# Substitutions in a nanobody against a Replication protein A C-terminal domain-containing protein

The target is a Replication protein A C-terminal domain-containing protein from unclassified Candidatus Dadabacteria.

Target sequence: MDLLETYQKSVWVIRYLKKHQRGVASPGVNIDEIARAFRIKRADIYPAIDYLIKEGYVVRPDESNDGLIRLTYKALTTL

Starting nanobody, numbered sequentially along the chain: QVQLQESGGGLVQAGGSLRLSCAGSGRISDVNTMAWFRQAPGKEREFVSSIRWIDDSTVYRDSVKGRFTIARDNAANAVYLQMNSLKPEDTAVYYCAALDLSEQYLYWGQGTQVTVSS

In silico complex, binder last:
Amino acid sequence: MDLLETYQKSVWVIRYLKKHQRGVASPGVNIDEIARAFRIKRADIYPAIDYLIKEGYVVRPDESNDGLIRLTYKALTTL
Amino acid sequence: QVQLQESGGGLVQAGGSLRLSCAGSGRISDVNTMAWFRQAPGKEREFVSSIRWIDDSTVYRDSVKGRFTIARDNAANAVYLQMNSLKPEDTAVYYCAALDLSEQYLYWGQGTQVTVSS
């Protein structure tokens, strides 16, 4: 069950980032914003984010603000 | 698009073995992860095992570790689930799934019934 949800949420996160990220130079989208949009707890979105980082689709662009994520160049060119 | 077709299900006695196959057509080599899920009557669909396409790293549900093995066959564009030491609680419809992040889609097969008699 947990990995089914993780894979489904991974698709949702990519779609959200494509719609709300403003290109490759984006400073990132706040994870809290995404959790609110999906009506889920912040903690429930992290497995999907971790999976997407491992797959090379998402990065945290700012080490001083770990609440921000964005699509990588790989994701933007393949999506 | 990816189409998935499972095979190899059937009726087996407890302690027995089955090997499920999932044949993919289309761009199966482009998917990120292939997985097996199962659903027993009246229960939610649950994760069984997955294999990451690029490096063959695997994940197993705890209750099947040591009994089930997921593997792929590059030549056949197929994923297999070898199920050993089967128990009645393994009875379910088994579904193959393919996660394609570039298409933002989770593909599903039609399912194959596995029934383990006590």

All structures and binding outcomes described here were computed, and none was measured in an assay.

## Trial 1: L101I

L101I, in CDR3, was predicted to diminish binding greatly. The leucine had nestled against target I14, Y51, L52, E55 and Y57, whereas the variant could not be placed reliably. Isoleucine is equally large and also hydrophobic but branches nearer the backbone, which suggests that this site is sensitive to shape.

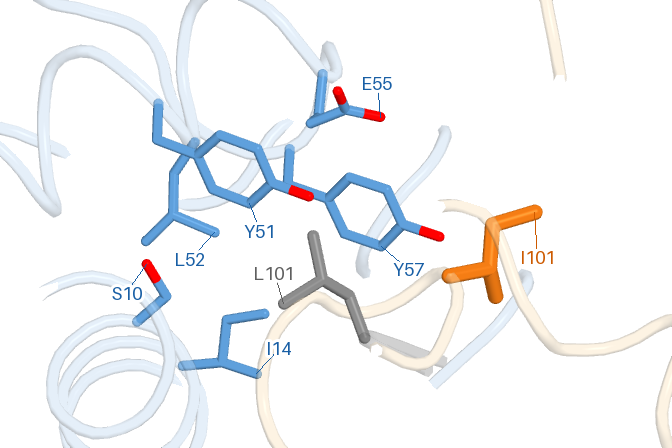
L101I, with the old side chain in gray, the new one in orange, and target residues including I14, Y51, L52 and Y57 in blue. Here and below, any dashes link polar atoms that lie close in one sampled model; a bond that most other predictions lack is treated as absent in the text.

## Trial 2: T33V

With T33V in CDR1, the nanobody was predicted to bind more tightly, and this became the parent sequence. Valine kept threonine's contact with target Y7 but gave up its hydrogen bond to target Y51. Next door, binder N32 switched its hydrogen bond from target E55 to Y57. Either that rearrangement or a less polar surface against Y7 may have helped.

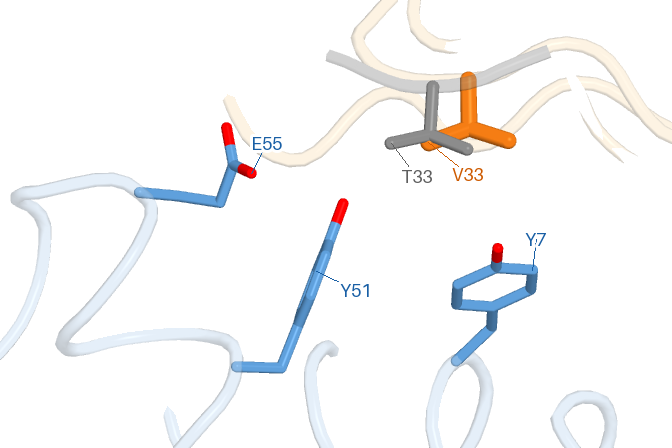
T33V beside target Y7, Y51 and E55.

## Trial 3: R52K/V59A/L106S

Combining R52K/V59A in CDR2 with L106S in CDR3 sharply diminished predicted binding. In the parent, R52 formed a salt bridge with target E55, V59 rested on target L3, and L106 skimmed target L4, Y7, Q8 and V11. All three side chains became smaller, but without a dependable model of the complex, the loss could not be traced to any one.

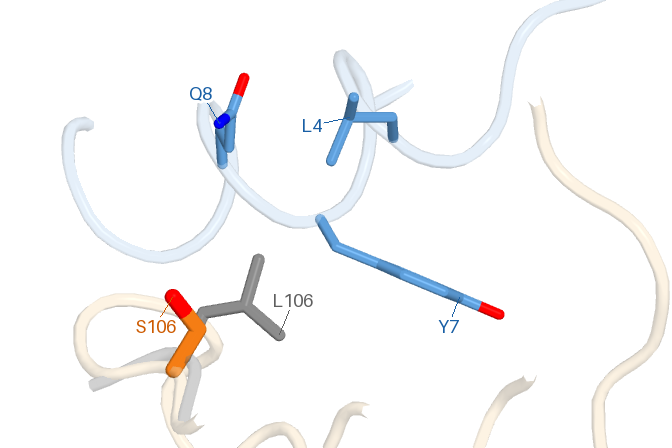
L106S near target L4, Y7 and Q8.

## Trial 4: Q104R

The CDR3 variant Q104R was predicted to bind far more weakly. Glutamine had lain against target I14 and R15, with its backbone hydrogen-bonded to R15. No convincing bound arrangement emerged for arginine, plausibly because it brought positive charge toward a target helix already carrying R15 and K18.

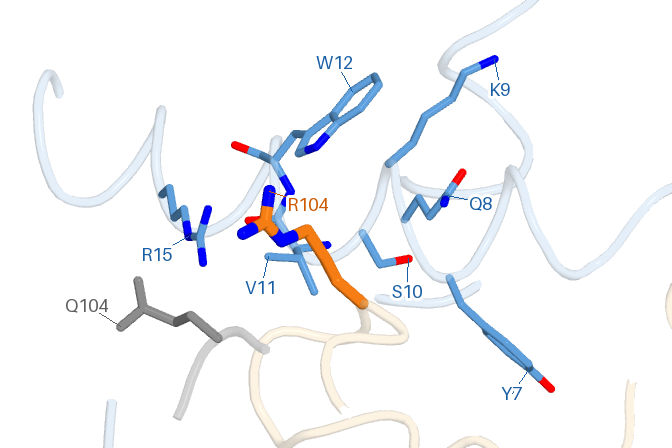
Q104R with target residues including V11, W12 and R15.

## Trial 5: N32F/R52Y/V59M

N32F/R52Y/V59M, spanning CDR1 and CDR2, was predicted to diminish binding severely. The aromatic rings replaced two polar partners: N32, which hydrogen-bonded to target Y57, and R52, which paired with target E55. Methionine lengthened the side chain facing target L3. Losing the polar pairings may have been costly, although the variant's placement was too uncertain to tell.

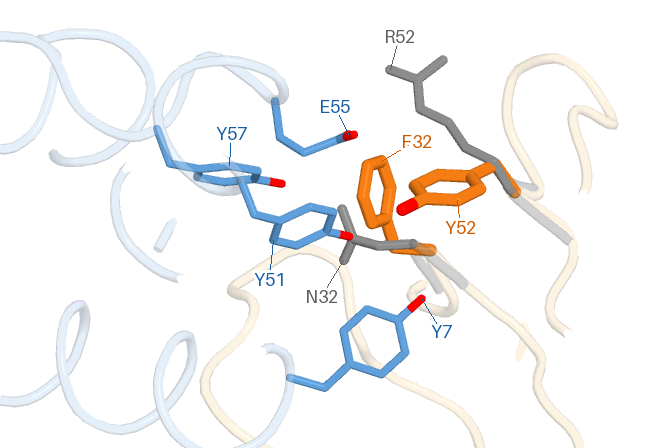
R52Y and N32F near target Y7, Y51, E55 and Y57.

## Trial 6: N32S

N32S alone gave a nanobody predicted to bind much more weakly. Asparagine had supplied the CDR1 hydrogen bond to target Y57, and the serine variant had no well-defined binding mode. Serine can also form hydrogen bonds, so the reach and geometry of the amide probably mattered.

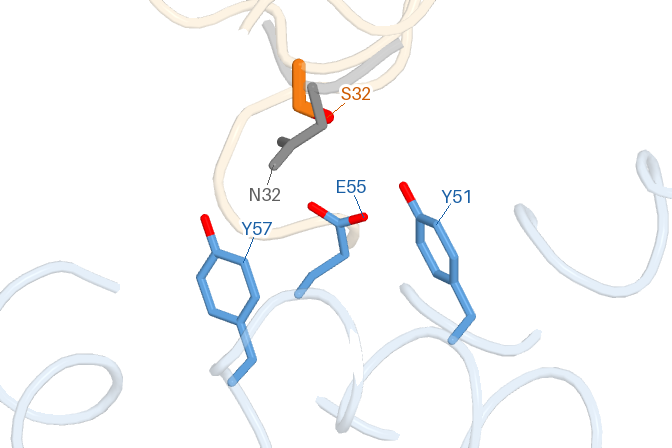
N32S alongside target Y51, E55 and Y57.

## Trial 7: L101I/S102D

The CDR3 pair L101I/S102D greatly diminished predicted binding. In this parent, L101 contacted target S10, I14, L52 and Y57, while S102 grazed target T78 and L79. The variant's contacts could not be established. L101I had already been damaging alone, so the result said little about aspartate.

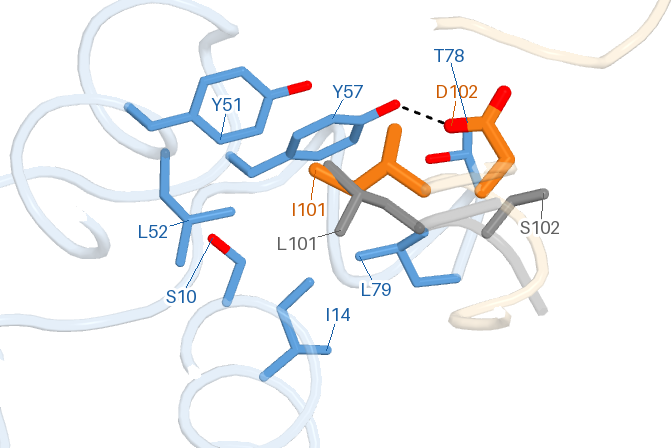
L101I/S102D with target residues including I14, Y57, T78 and L79.

## Trial 8: D30T/D56G/S102A

D30T/D56G/S102A was predicted to boost binding greatly, and all three substitutions entered the parent sequence. Positions 30 in CDR1 and 56 in CDR2 made no persistent target contact before or after. In CDR3, A102 settled against target L79, which serine had only brushed. Binder L101 gained target V11 and L79, while both L101 and Q104 lost target I14, and binder V59 lost target L3.

A small nonpolar side chain may suit the target's terminal leucine. However, two negative charges disappeared at the same time, so alanine could not be given sole credit.

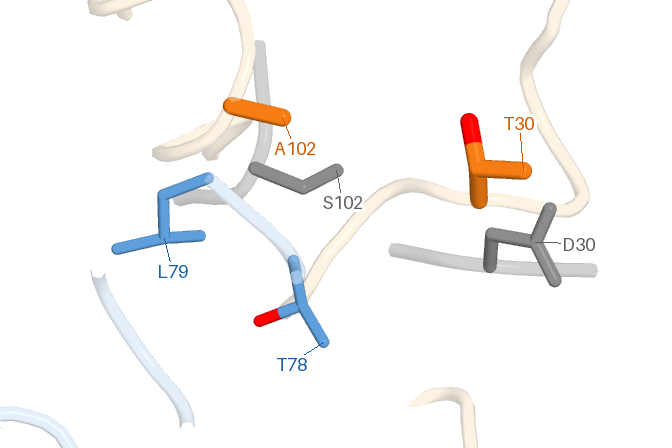
S102A and D30T, with target T78 and L79.

## Trial 9: I54S

I54S left predicted binding essentially unchanged and was not carried forward. Neither residue at this CDR2 position touched the target consistently, which probably explains why a small polar side chain could stand in for a larger hydrophobic one.

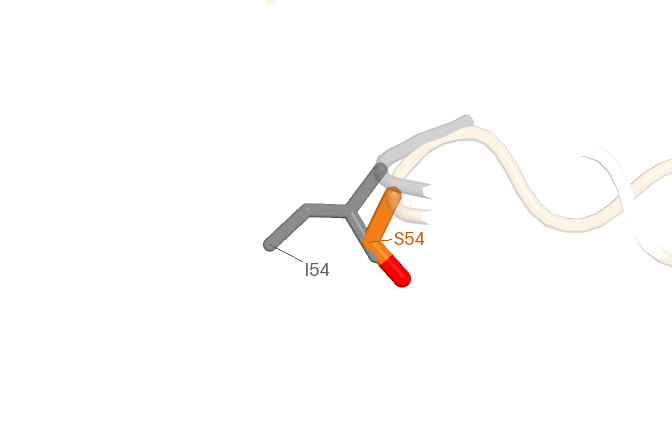
I54S, with no target residue close enough to be drawn.

## Trial 10: A102S/Q104E

With A102S/Q104E in CDR3, the nanobody was predicted to bind about as tightly as the parent sequence, which was retained. Serine maintained the contact with target L79. Glutamate preserved the packing and backbone hydrogen bond to target R15, reached target K18, and formed salt bridges with both.

The cost of stripping water from these charges may have offset their attraction, or the two substitutions may have cancelled each other.

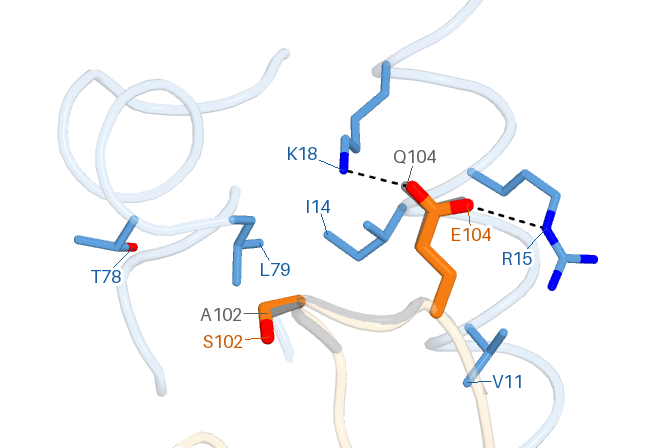
Q104E and A102S with target residues including R15, K18 and L79.

## Trial 11: L99F/L106N

L99F/L106N, also in CDR3, was predicted to diminish binding substantially. L99 had touched both Y7 and Y51 of the target, whereas phenylalanine met Y7 and Q8. N106 lay against target Q8 and V11, which leucine had only skimmed. Binder F37 lost target Y7, although binder S50 gained packing there and L101 regained target I14.

The larger ring may have disturbed the fit around the two tyrosines, but putting a polar amide at 106 could also have contributed.

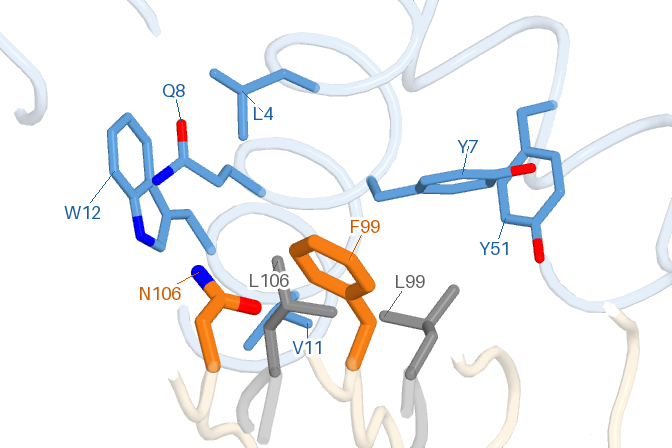
L99F/L106N among target residues including Y7, Q8, V11 and Y51.

## Trial 12: L101T/Q104I

The L101T/Q104I variant was predicted to bind far more weakly. L101 had been seated among target S10, V11, Y57 and L79, and Q104 against target R15. The new complex could not be modelled with confidence. Threonine is shorter and more polar than leucine and branches like isoleucine, making it a likely culprit, though Q104I was never tried alone.

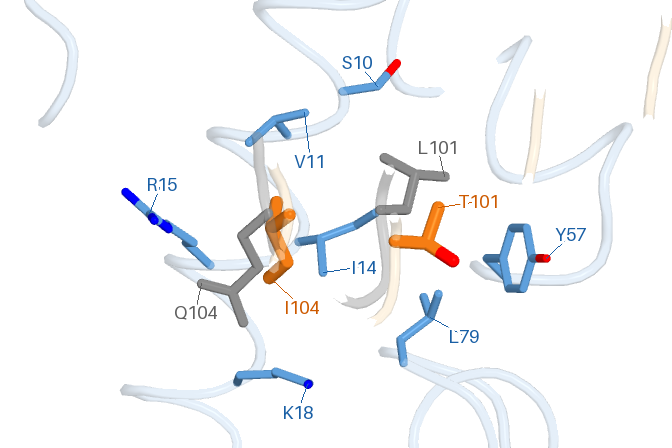
L101T/Q104I with target residues including V11, R15, Y57 and L79.

## Trial 13: L99V

L99V was predicted to diminish binding, so leucine stayed. Valine still reached target Y7 but no longer met target Y51, and no other contacts changed. This single substitution suggested that position 99 needs enough length to span both tyrosines.

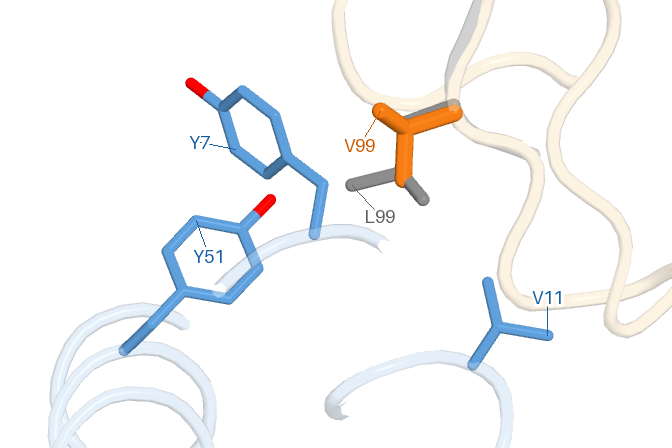
L99V beside target Y7, V11 and Y51.

## Trial 14: L99R/L101Y/Y105L

The CDR3 combination L99R/L101Y/Y105L was predicted to bind much more weakly. It put a charge where L99 had met target Y7 and Y51, and a bulky ring where L101 had met target S10, V11, Y57 and L79. Y105 had made only glancing contact with target V11. No reliable complex emerged, but losing the two leucines seemed the likelier cause.

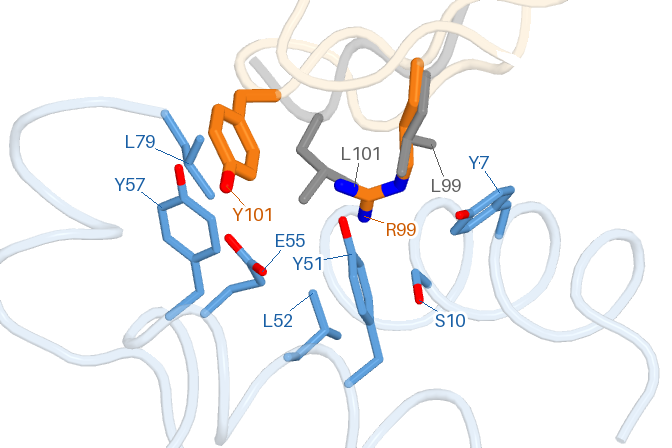
L101Y and L99R with target residues including Y7, Y51, Y57 and L79.

## Trial 15: V33T/I54R/Y105T

V33T/I54R/Y105T made little difference to predicted binding, and the parent sequence stood. T33 kept target Y7 and restored the hydrogen bond to target Y51, while binder N32 returned from target Y57 to E55. T105, like tyrosine, only grazed target V11. Previously out of contact, position 54 now put a positive charge near target K74, and binder R52 approached target K54. Binder R45 and L101 lost target L4 and S10, respectively.

Given the like charges and the reversal of trial 2, the contacts did not readily explain the neutral outcome.

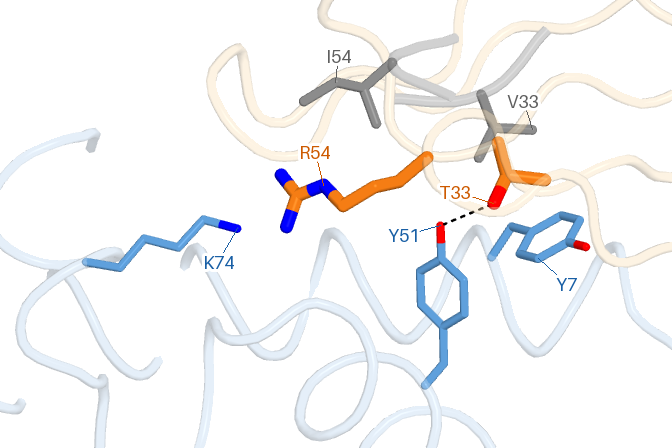
V33T and I54R with target Y7, Y51 and K74.

## Trial 16: Q104P/Y105T

Q104P/Y105T was predicted to boost binding, and both substitutions joined the parent sequence. Proline retained the packing and backbone hydrogen bond to target R15 and added contacts with target V11 and I14. The backbone of binder A102 gained a hydrogen bond to target K18, while L101 lost target V11. Position 105 remained at the fringe, near that same valine.

Proline may have stiffened CDR3 while presenting a nonpolar ring to the helix, although its effect was not separated from that of Y105T.

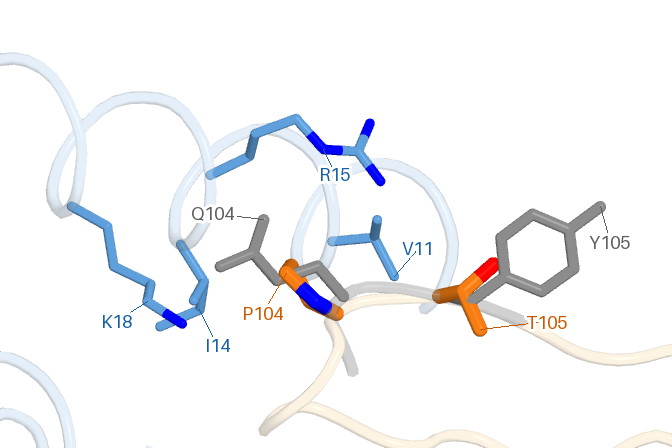
Q104P/Y105T alongside target V11, I14, R15 and K18.

## Trial 17: L106Y

With L106Y in CDR3, the nanobody was predicted to bind far more weakly. Leucine by now rested on target Y7 and Q8, and tyrosine did likewise. However, framework F37 lost target Y7 and framework R45 lost target L4, suggesting that the larger ring kept its own contacts at its neighbours' expense.

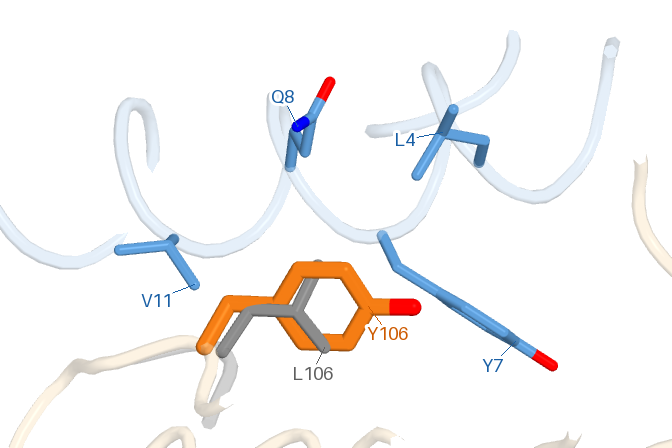
L106Y near target L4, Y7, Q8 and V11.

## The final design and what this target wants

The best design came from trial 16 and carried D30T/T33V/D56G/S102A/Q104P/Y105T. It was predicted to bind far more tightly than the starting nanobody, with a confidently modelled interface.

Final sequence: QVQLQESGGGLVQAGGSLRLSCAGSGRISTVNVMAWFRQAPGKEREFVSSIRWIDGSTVYRDSVKGRFTIARDNAANAVYLQMNSLKPEDTAVYYCAALDLAEPTLYWGQGTQVTVSS

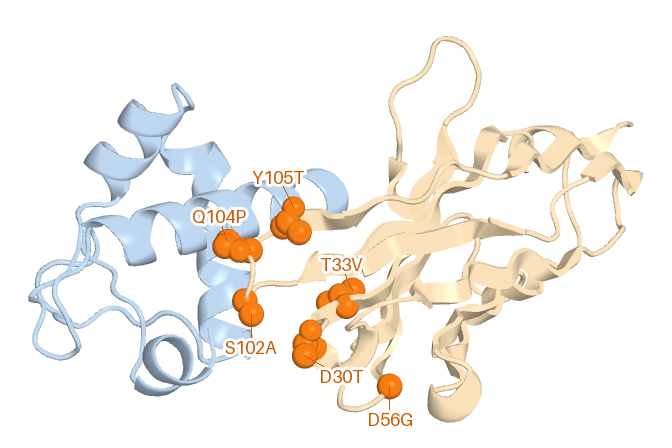
The whole final complex, with the target in pale blue, the binder in pale orange, and side chains that differ from the start as orange spheres.

The predictions favor a closely fitted, largely nonpolar surface against the target's N-terminal helix. Target Y7 was the hub, surrounded by binder V33, F37, L99 and L106 and hydrogen-bonded to binder S50. Binder F47 and V59 covered target L3, while framework F37, R45 and W108 covered target L4.

In CDR3, they favor leucine at 99, to span target Y7 and Y51, at 101, to fit among target S10, L52, Y57 and L79, and at 106. Alanine at 102 and proline at 104 appear well suited, offering compact side chains and backbone hydrogen bonds to target K18 and R15, though each arrived with other substitutions. At the polar edge, they favor asparagine at 32 for target Y57 and, less certainly, arginine at 52 for target E55. Binder positions 54 and 105 appear more tolerant.

The clearest things to avoid, judging from single substitutions, are shorter side chains at 32 and 99, branching near the backbone at 101, positive charge at 104 and a bulky ring at 106.